Side-chain substitutions in a minibinder against a Bacillaceae cytosolic protein

The target is a cytosolic protein from Bacillaceae, or possibly one domain of it.

Target sequence: MGFRDVIVFISSNRTETREAHQNDQLKTRYYKGSKEKVMEAVEHLIKKNGFHVKRAELERGEIIGQQQKGTKQLIIATVITVRPFKTAVDFSISTDSLLPTDFGKSKKQVISFYEQLDKTLTFIGTGIGDELL

Starting binder sequence: DEEIRRLLAIIFRAMYREVIEEIEEEEGEEEGEEDEEEDEEELIESDVEIAMQLMKDGFSLSTIVDLFHRKYRRFYELKRLAAQ

A model of the two together, with the target as the first chain:
Amino acid sequence: MGFRDVIVFISSNRTETREAHQNDQLKTRYYKGSKEKVMEAVEHLIKKNGFHVKRAELERGEIIGQQQKGTKQLIIATVITVRPFKTAVDFSISTDSLLPTDFGKSKKQVISFYEQLDKTLTFIGTGIGDELL
Amino acid sequence: DEEIRRLLAIIFRAMYREVIEEIEEEEGEEEGEEDEEEDEEELIESDVEIAMQLMKDGFSLSTIVDLFHRKYRRFYELKRLAAQ
């Protein structure tokens, strides 16, 4: 198993965020706002960036979208309030391709989405879910 | 189409329960509540409906299943953080 094989294996055609991500740009980001307000901003952002929203469910705090222009992709955004007006946003983007990698496209998209959210919402911090308890 | 729906429901239900077991083993958890079973059925049926639509849109089953597996794990983890 060569070095390239390891890179291809871990460089997948999908990107997800999480609390303890190795890449700081992909750590779960927290915003000051109600679940409803944050969810509206996330849904608007997803639509603005070419995704068709298949479902947006406030009670579960989830948005599911898809895009087929050029690249077939699925996105799920998860919006959960952990404290009053402290709301976490996670993204997961998957590229539906025969290739085992999307050459970093989904990673760049997630990072761009967070950058856009930071301009629209009040950012509180990253990877701080346990600290907010 | 009805058989595909049933197969997806079986797959998604098994996947959802497996995710819960993995997280409960890692963190310890009280045994389930009966209301959780009703919420599970609504979740699975709703997700299967979306999965059927995505298949009709031309997305591969493997991509769809992987997406929902990640959704279940992340949603459950965040839900537990919010409840603490």

All structures are computed, and whether a substitution strengthens, weakens or preserves binding is predicted rather than measured.

With L43V, in helix 2, the binder may well bind the target just as the starting design does. Leucine rests against the target's R60, and the shorter valine does the same. The extra reach of leucine appears unnecessary, and the starting design remains the current lead.

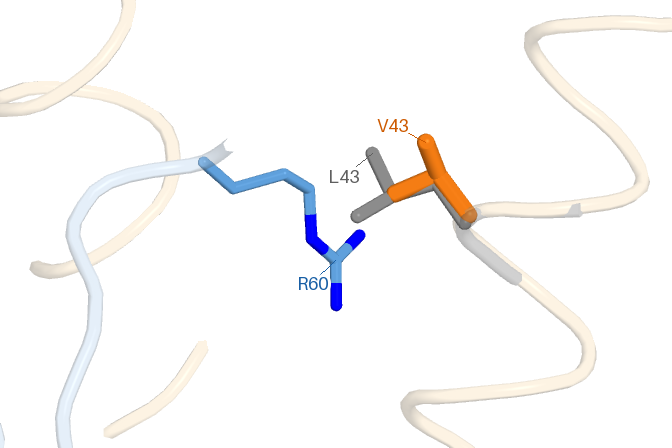
L43V beside the target's R60, with the old side chain in gray, the new one in orange and the target in blue. The close-ups each come from a single predicted structure, whose polar contacts are dashed; the text follows the consensus of the predictions, so the two can differ.

With S46M, also in helix 2, the predicted affinity stays about where it was. Serine hydrogen-bonds to the target's R55, whereas methionine simply lies against it. The binder's Q53 and D57 also lose contacts with the target's K54 and Q66, respectively. The new packing may offset these losses, but the variant is not kept.

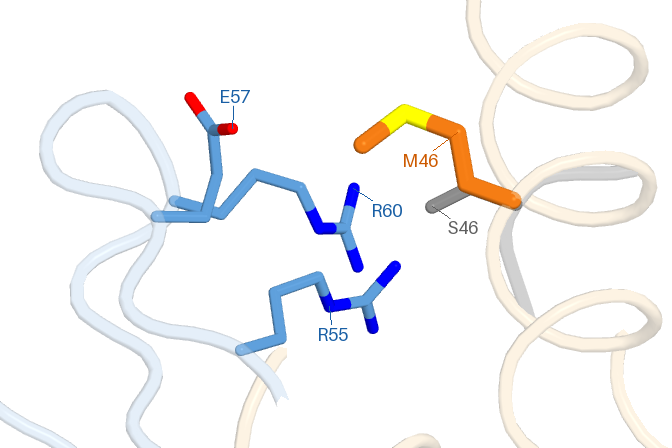
S46M with target residues R55, E57 and R60.

Once R74N is made in helix 3, the binder is expected to grip about as tightly as the current lead. Arginine forms salt bridges with the target's E19 and D90, hydrogen-bonds to T28 and lies against R18. Asparagine only grazes this polar patch. Salt bridges must repay the cost of shedding water, which may explain why these seem dispensable. The lead is unchanged.

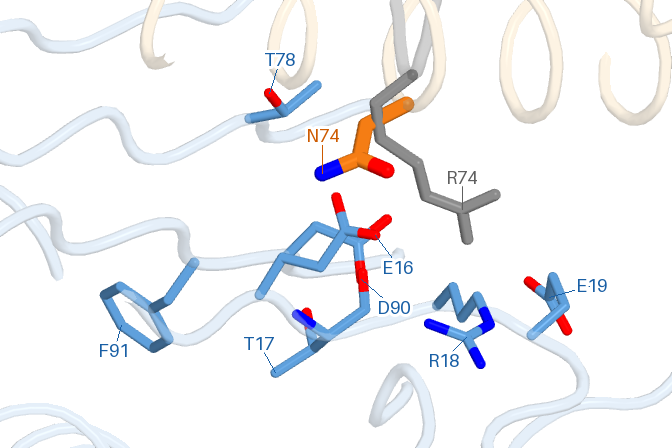
R74N among target residues including E16, R18, E19 and D90.

Consider K71Q, in helix 3, which tends to leave predicted binding alone. Lysine pairs with the target's E62 but sits near the like charges of R55 and R60. Glutamine removes that repulsion, hydrogen-bonds to E62 and T78, and still packs against I76. Losing the salt bridge plausibly cancels these benefits, and lysine stays.

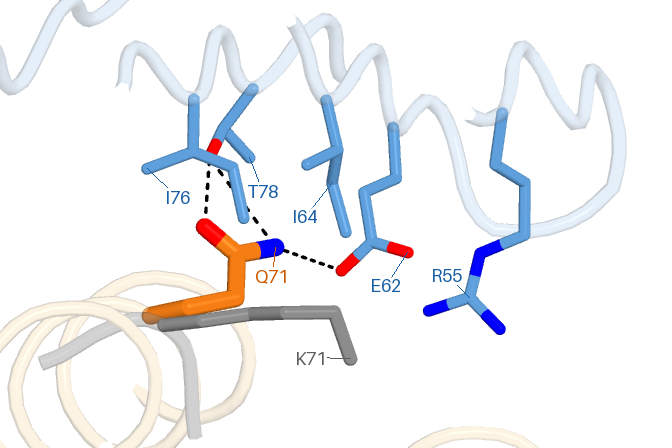
K71Q with target residues R55, E62, I64, I76 and T78.

As for S46N, this helix 2 variant is predicted to bind much like the current lead. Serine's hydrogen bonding to the target's R55 gives way to glancing contact with R55 and R60. Since neither methionine nor asparagine changes the outcome, that bonding probably contributes little overall. Serine is retained.

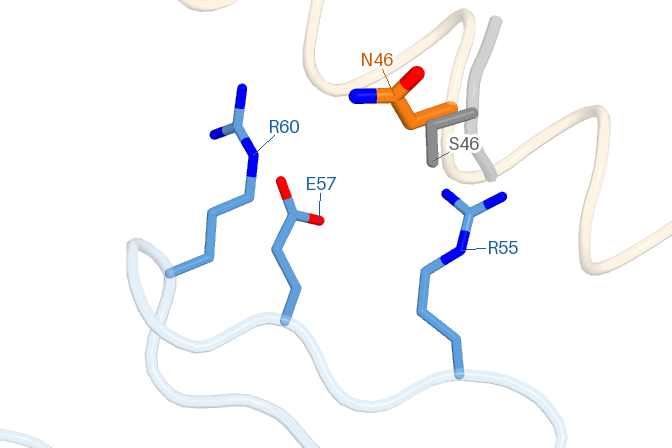
S46N with target residues R55, E57 and R60.

With L78N, in helix 3, the binder may well bind as avidly as before. Leucine packs against the target's T78 and I80, while asparagine reaches only I80, and the binder's S46 loses a backbone hydrogen bond with the target's R55. The contacts do not explain why these losses are tolerated. The substitution is set aside.

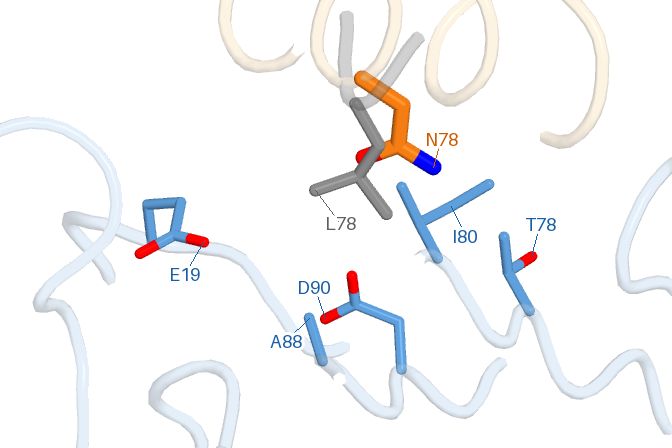
L78N near target residues including T78, I80 and A88.

With I50L, in helix 2, the computed affinity is essentially unchanged. Isoleucine lies against the target's R55 and I64. Leucine keeps both and adds K54, although the binder's Q53 loses its own contact with that lysine. Either hydrophobic shape seems to fit, and isoleucine remains.

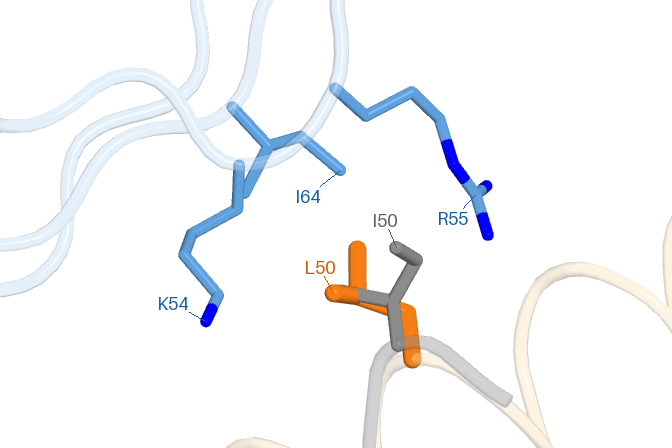
I50L with target residues K54, R55 and I64.

Once Y76L is made in helix 3, the binder is expected to grip more tightly than the current lead. Neither tyrosine nor leucine makes steady contact with the target, so the differences lie elsewhere. The binder's R74 gains a hydrogen bond to the backbone of the target's T17, and L78 now packs against the target's A88. The binder's K71 is also no longer close to the target's positively charged R55. Leucine favors helices and may let this one settle better on the target, though that is an inference. This variant becomes the current lead.

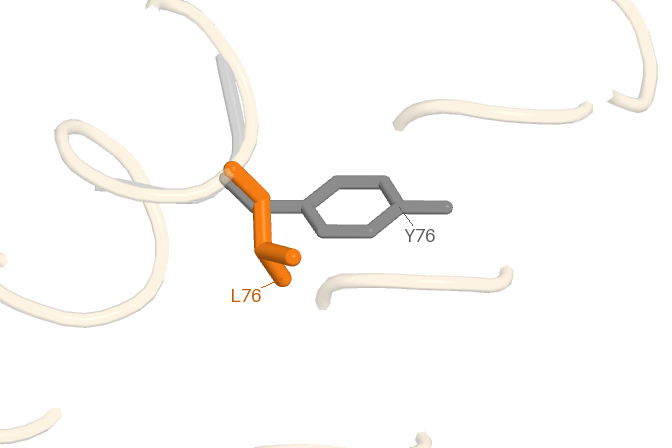
Y76L, with no target residue close enough to be drawn.

Consider Q53E, in helix 2, which tends to preserve the predicted binding of the new lead. Glutamine rests against the target's K54, and glutamate turns this contact into a salt bridge. Meanwhile the binder's R74 loses its bond to the target's T17. The complementary charge brings no net benefit, perhaps because K54 already has a partner in the binder's D57. Glutamine stays.

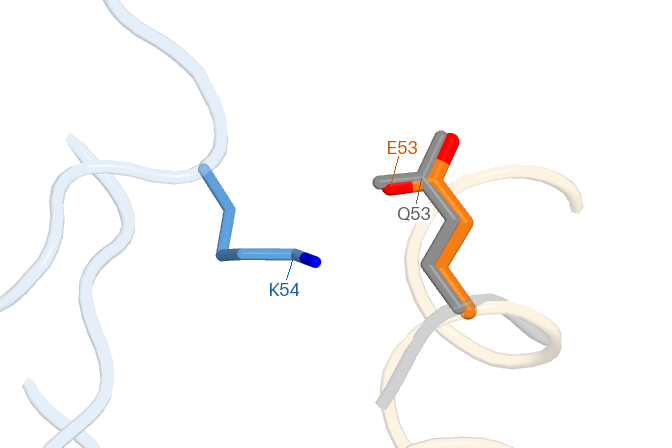
Q53E beside the target's K54.

As for R74L, in helix 3, this variant is predicted to bind more loosely than the current lead. Here arginine hydrogen-bonds to the backbone of the target's T17 and lies against R18 and D90. Leucine touches only D90. The binder's R70 also loses hydrogen bonds to the target's S92 and S94, and the binder's L67 loses contact with S92. Asparagine was tolerated in the starting design, so loss of charge alone is an unlikely cause. More probably, a nonpolar side chain covers polar groups without offering them hydrogen bonds. Arginine is kept.

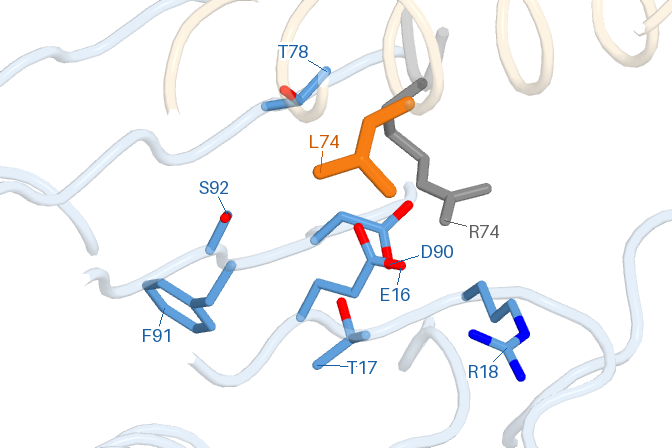
R74L among target residues including T17, R18, D90 and S92.

With L67A, in helix 3, the binder may well bind the target more avidly than the current lead. Leucine packs against the target's L74, I76 and S92, and alanine retains only L74. Its neighbors, however, gain contacts: the binder's F68 reaches the target's I76, and K71 reaches the target's I64. A smaller side chain may allow the helix to sit more snugly on these hydrophobic strand residues. That apparently outweighs the lost contacts, which include those of the binder's L54, F59 and R74 with the target's K54, Q68 and T17, respectively. The variant, carrying both Y76L and L67A, becomes the current lead.

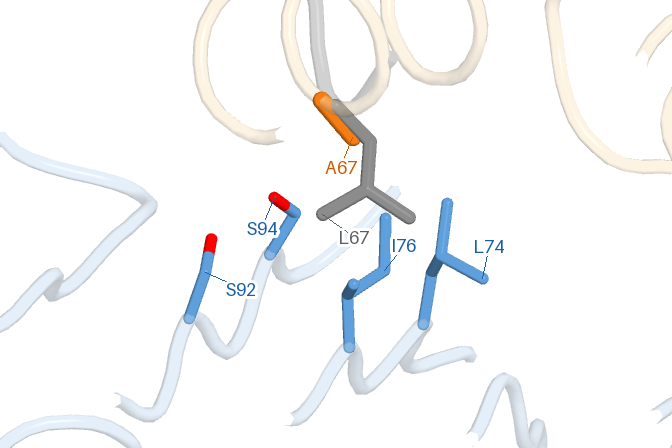
L67A with target residues L74, I76, S92 and S94.

With L43V, now made in helix 2 of this lead, the predicted affinity again holds steady. Valine preserves the contact with the target's R60. The binder's D47 gains a salt bridge to that arginine, but the binder's K71 comes near its like charge and loses the target's I64. These effects may balance, and leucine stays.

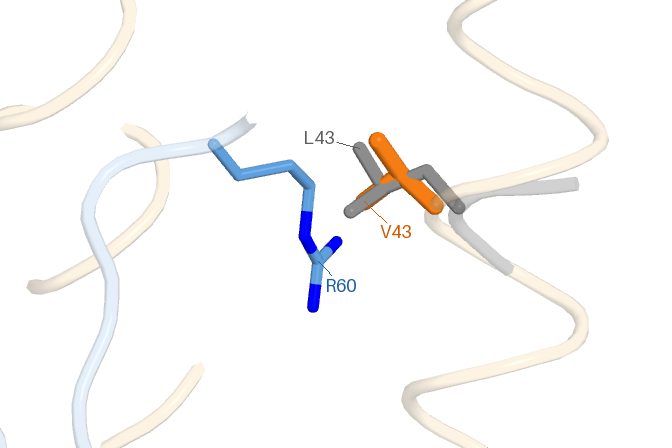
L43V beside the target's R60.

Once L43Q is made at the same position, the binder is expected to hold on about as tightly as the current lead. Glutamine also rests against the target's R60, suggesting that this contact needs no strongly hydrophobic side chain. Elsewhere the binder's L81 gains the target's E19, while F68 loses the target's I76. The variant is not adopted.

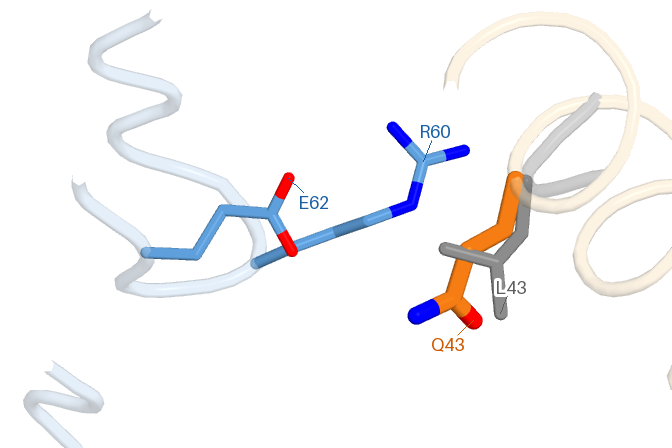
L43Q with target residues R60 and E62.

Consider R74S, in helix 3, which tends to leave predicted binding as it is. In this lead, arginine forms a salt bridge with the target's E16 and lies against D90. Serine gives up the bridge but hydrogen-bonds to D90 and touches T78, while the binder's L78 and L81 gain contact with the target's E19. Although tested in different backgrounds, serine, asparagine and leucine together suggest that polarity matters more here than length or charge. The lead keeps arginine.

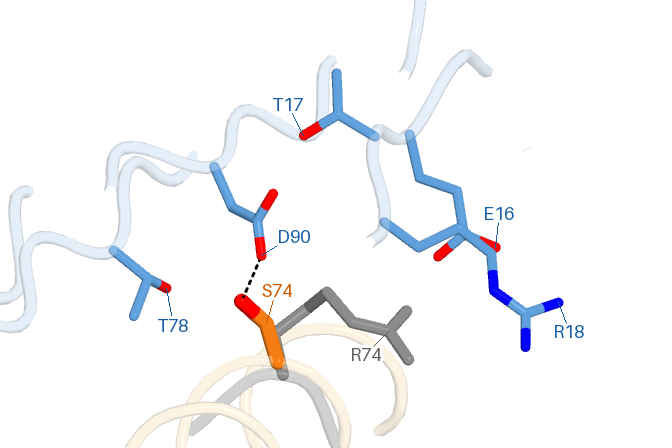
R74S among target residues including E16, T78 and D90.

As for L81I, near the end of helix 3, modelled binding matches that of the current lead. Both side chains pack against the target's V82 and G129, and the backbone hydrogen bond with R83 persists. Isoleucine trades contact with L133 for E19, apparently an even exchange, so leucine remains.

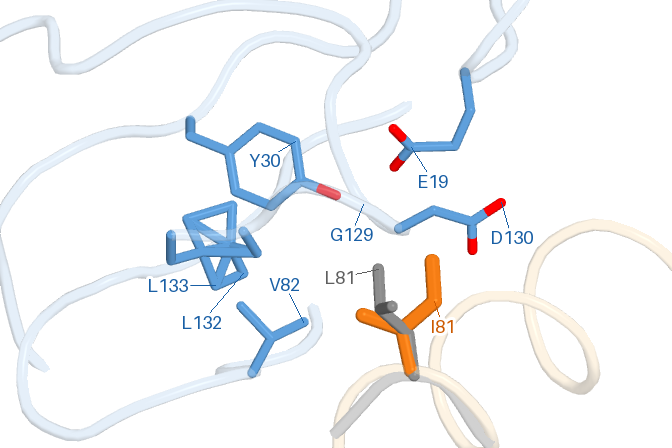
L81I near target residues including E19, V82, G129 and L133.

With E36D, in a loop, the binder may well bind just as before. Neither residue contacts the target steadily, and the substitution shortens the side chain while keeping its charge. There is little reason for the interface to respond, and the lead stands.

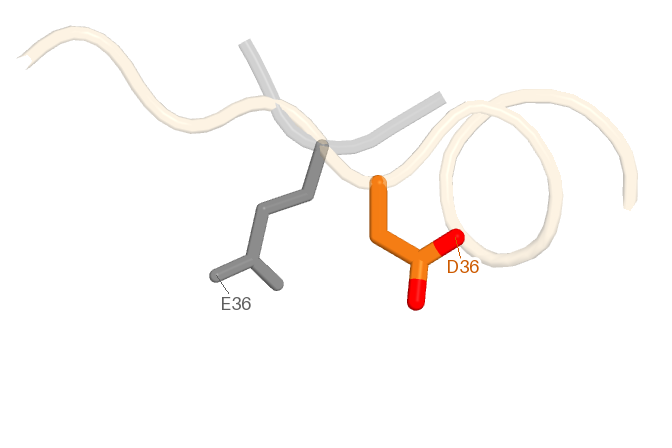
E36D, with no target residue near enough to be shown.

With S60G, in the loop between helices 2 and 3, the expected affinity stays about level. Glycine loses serine's side-chain hydrogen bond to the target's D96 but keeps the backbone one, which may be sufficient. The binder's K71 also slips away from the target's I64. Serine is retained.

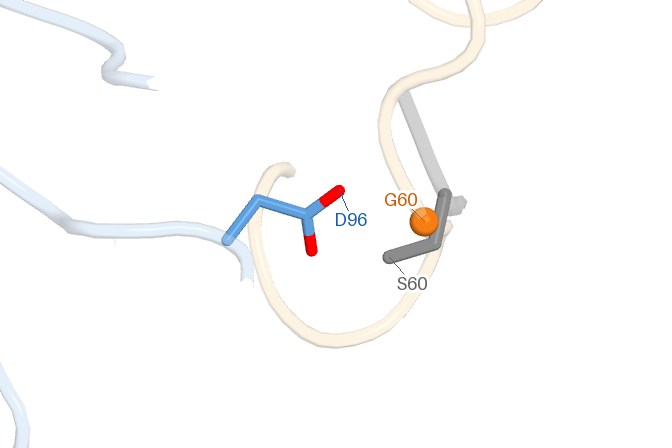
S60G beside the target's D96.

Once F59I is made in the same loop, the binder is predicted to grip about as tightly as the current lead. Phenylalanine lies across the target's Q66, K72, Q73, L74 and D96, whereas isoleucine only brushes this surface. The binder's D57 gains packing against the target's Q66, but Q53 and K71 each lose a contact. The contacts leave this tolerance unexplained, and phenylalanine stays.

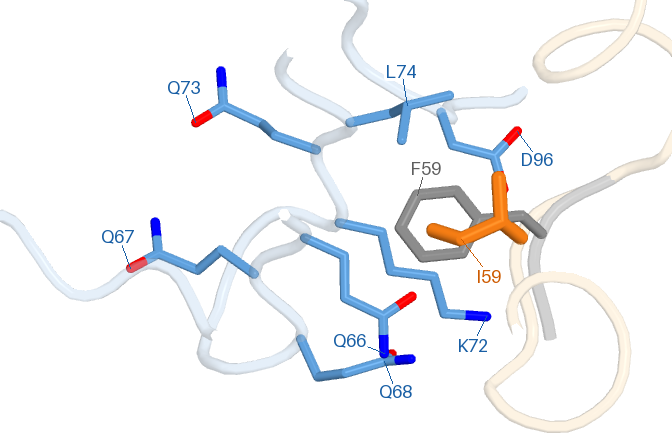
F59I among target residues including Q66, K72, Q73, L74 and D96.

The best design overall carries Y76L and L67A. It is predicted to bind far better than the starting design, and its interface is modelled with confidence.

Final binder sequence: DEEIRRLLAIIFRAMYREVIEEIEEEEGEEEGEEDEEEDEEELIESDVEIAMQLMKDGFSLSTIVDAFHRKYRRFLELKRLAAQ

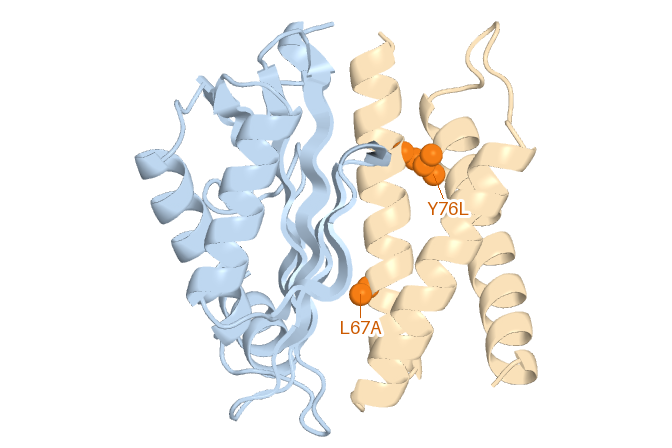
The final complex, with the target in pale blue, the binder in pale orange and the substituted side chains as orange spheres.

The predictions favor a binder that lays hydrophobic side chains along the target's strands. The binder's I50, L54, A67 and F68 cover the target's I64, L74 and I76, while F75, L78, L81 and A82 extend the contact over I80, A88 and V82. Alanine is favored over leucine at binder position 67, and leucine over tyrosine at position 76, which seems to act indirectly.

Polar contacts border this surface. The binder's D57, D66, R70 and K71 pair with the target's K54, R14, E16 and E62, respectively, and S60 and T63 hydrogen-bond to the target's D96. Of these binder positions, only 60 and 71 were varied, so the need for the others is untested. Positions 43, 46, 50, 53, 59, 60, 71, 78 and 81 accept the alternatives tried without predicted gain.

At binder position 74, facing the target's E16 and D90, the predictions favor a polar side chain, long or short. They argue against leucine there, against the extra bulk of leucine at position 67, and against assuming that an added salt bridge will tighten binding.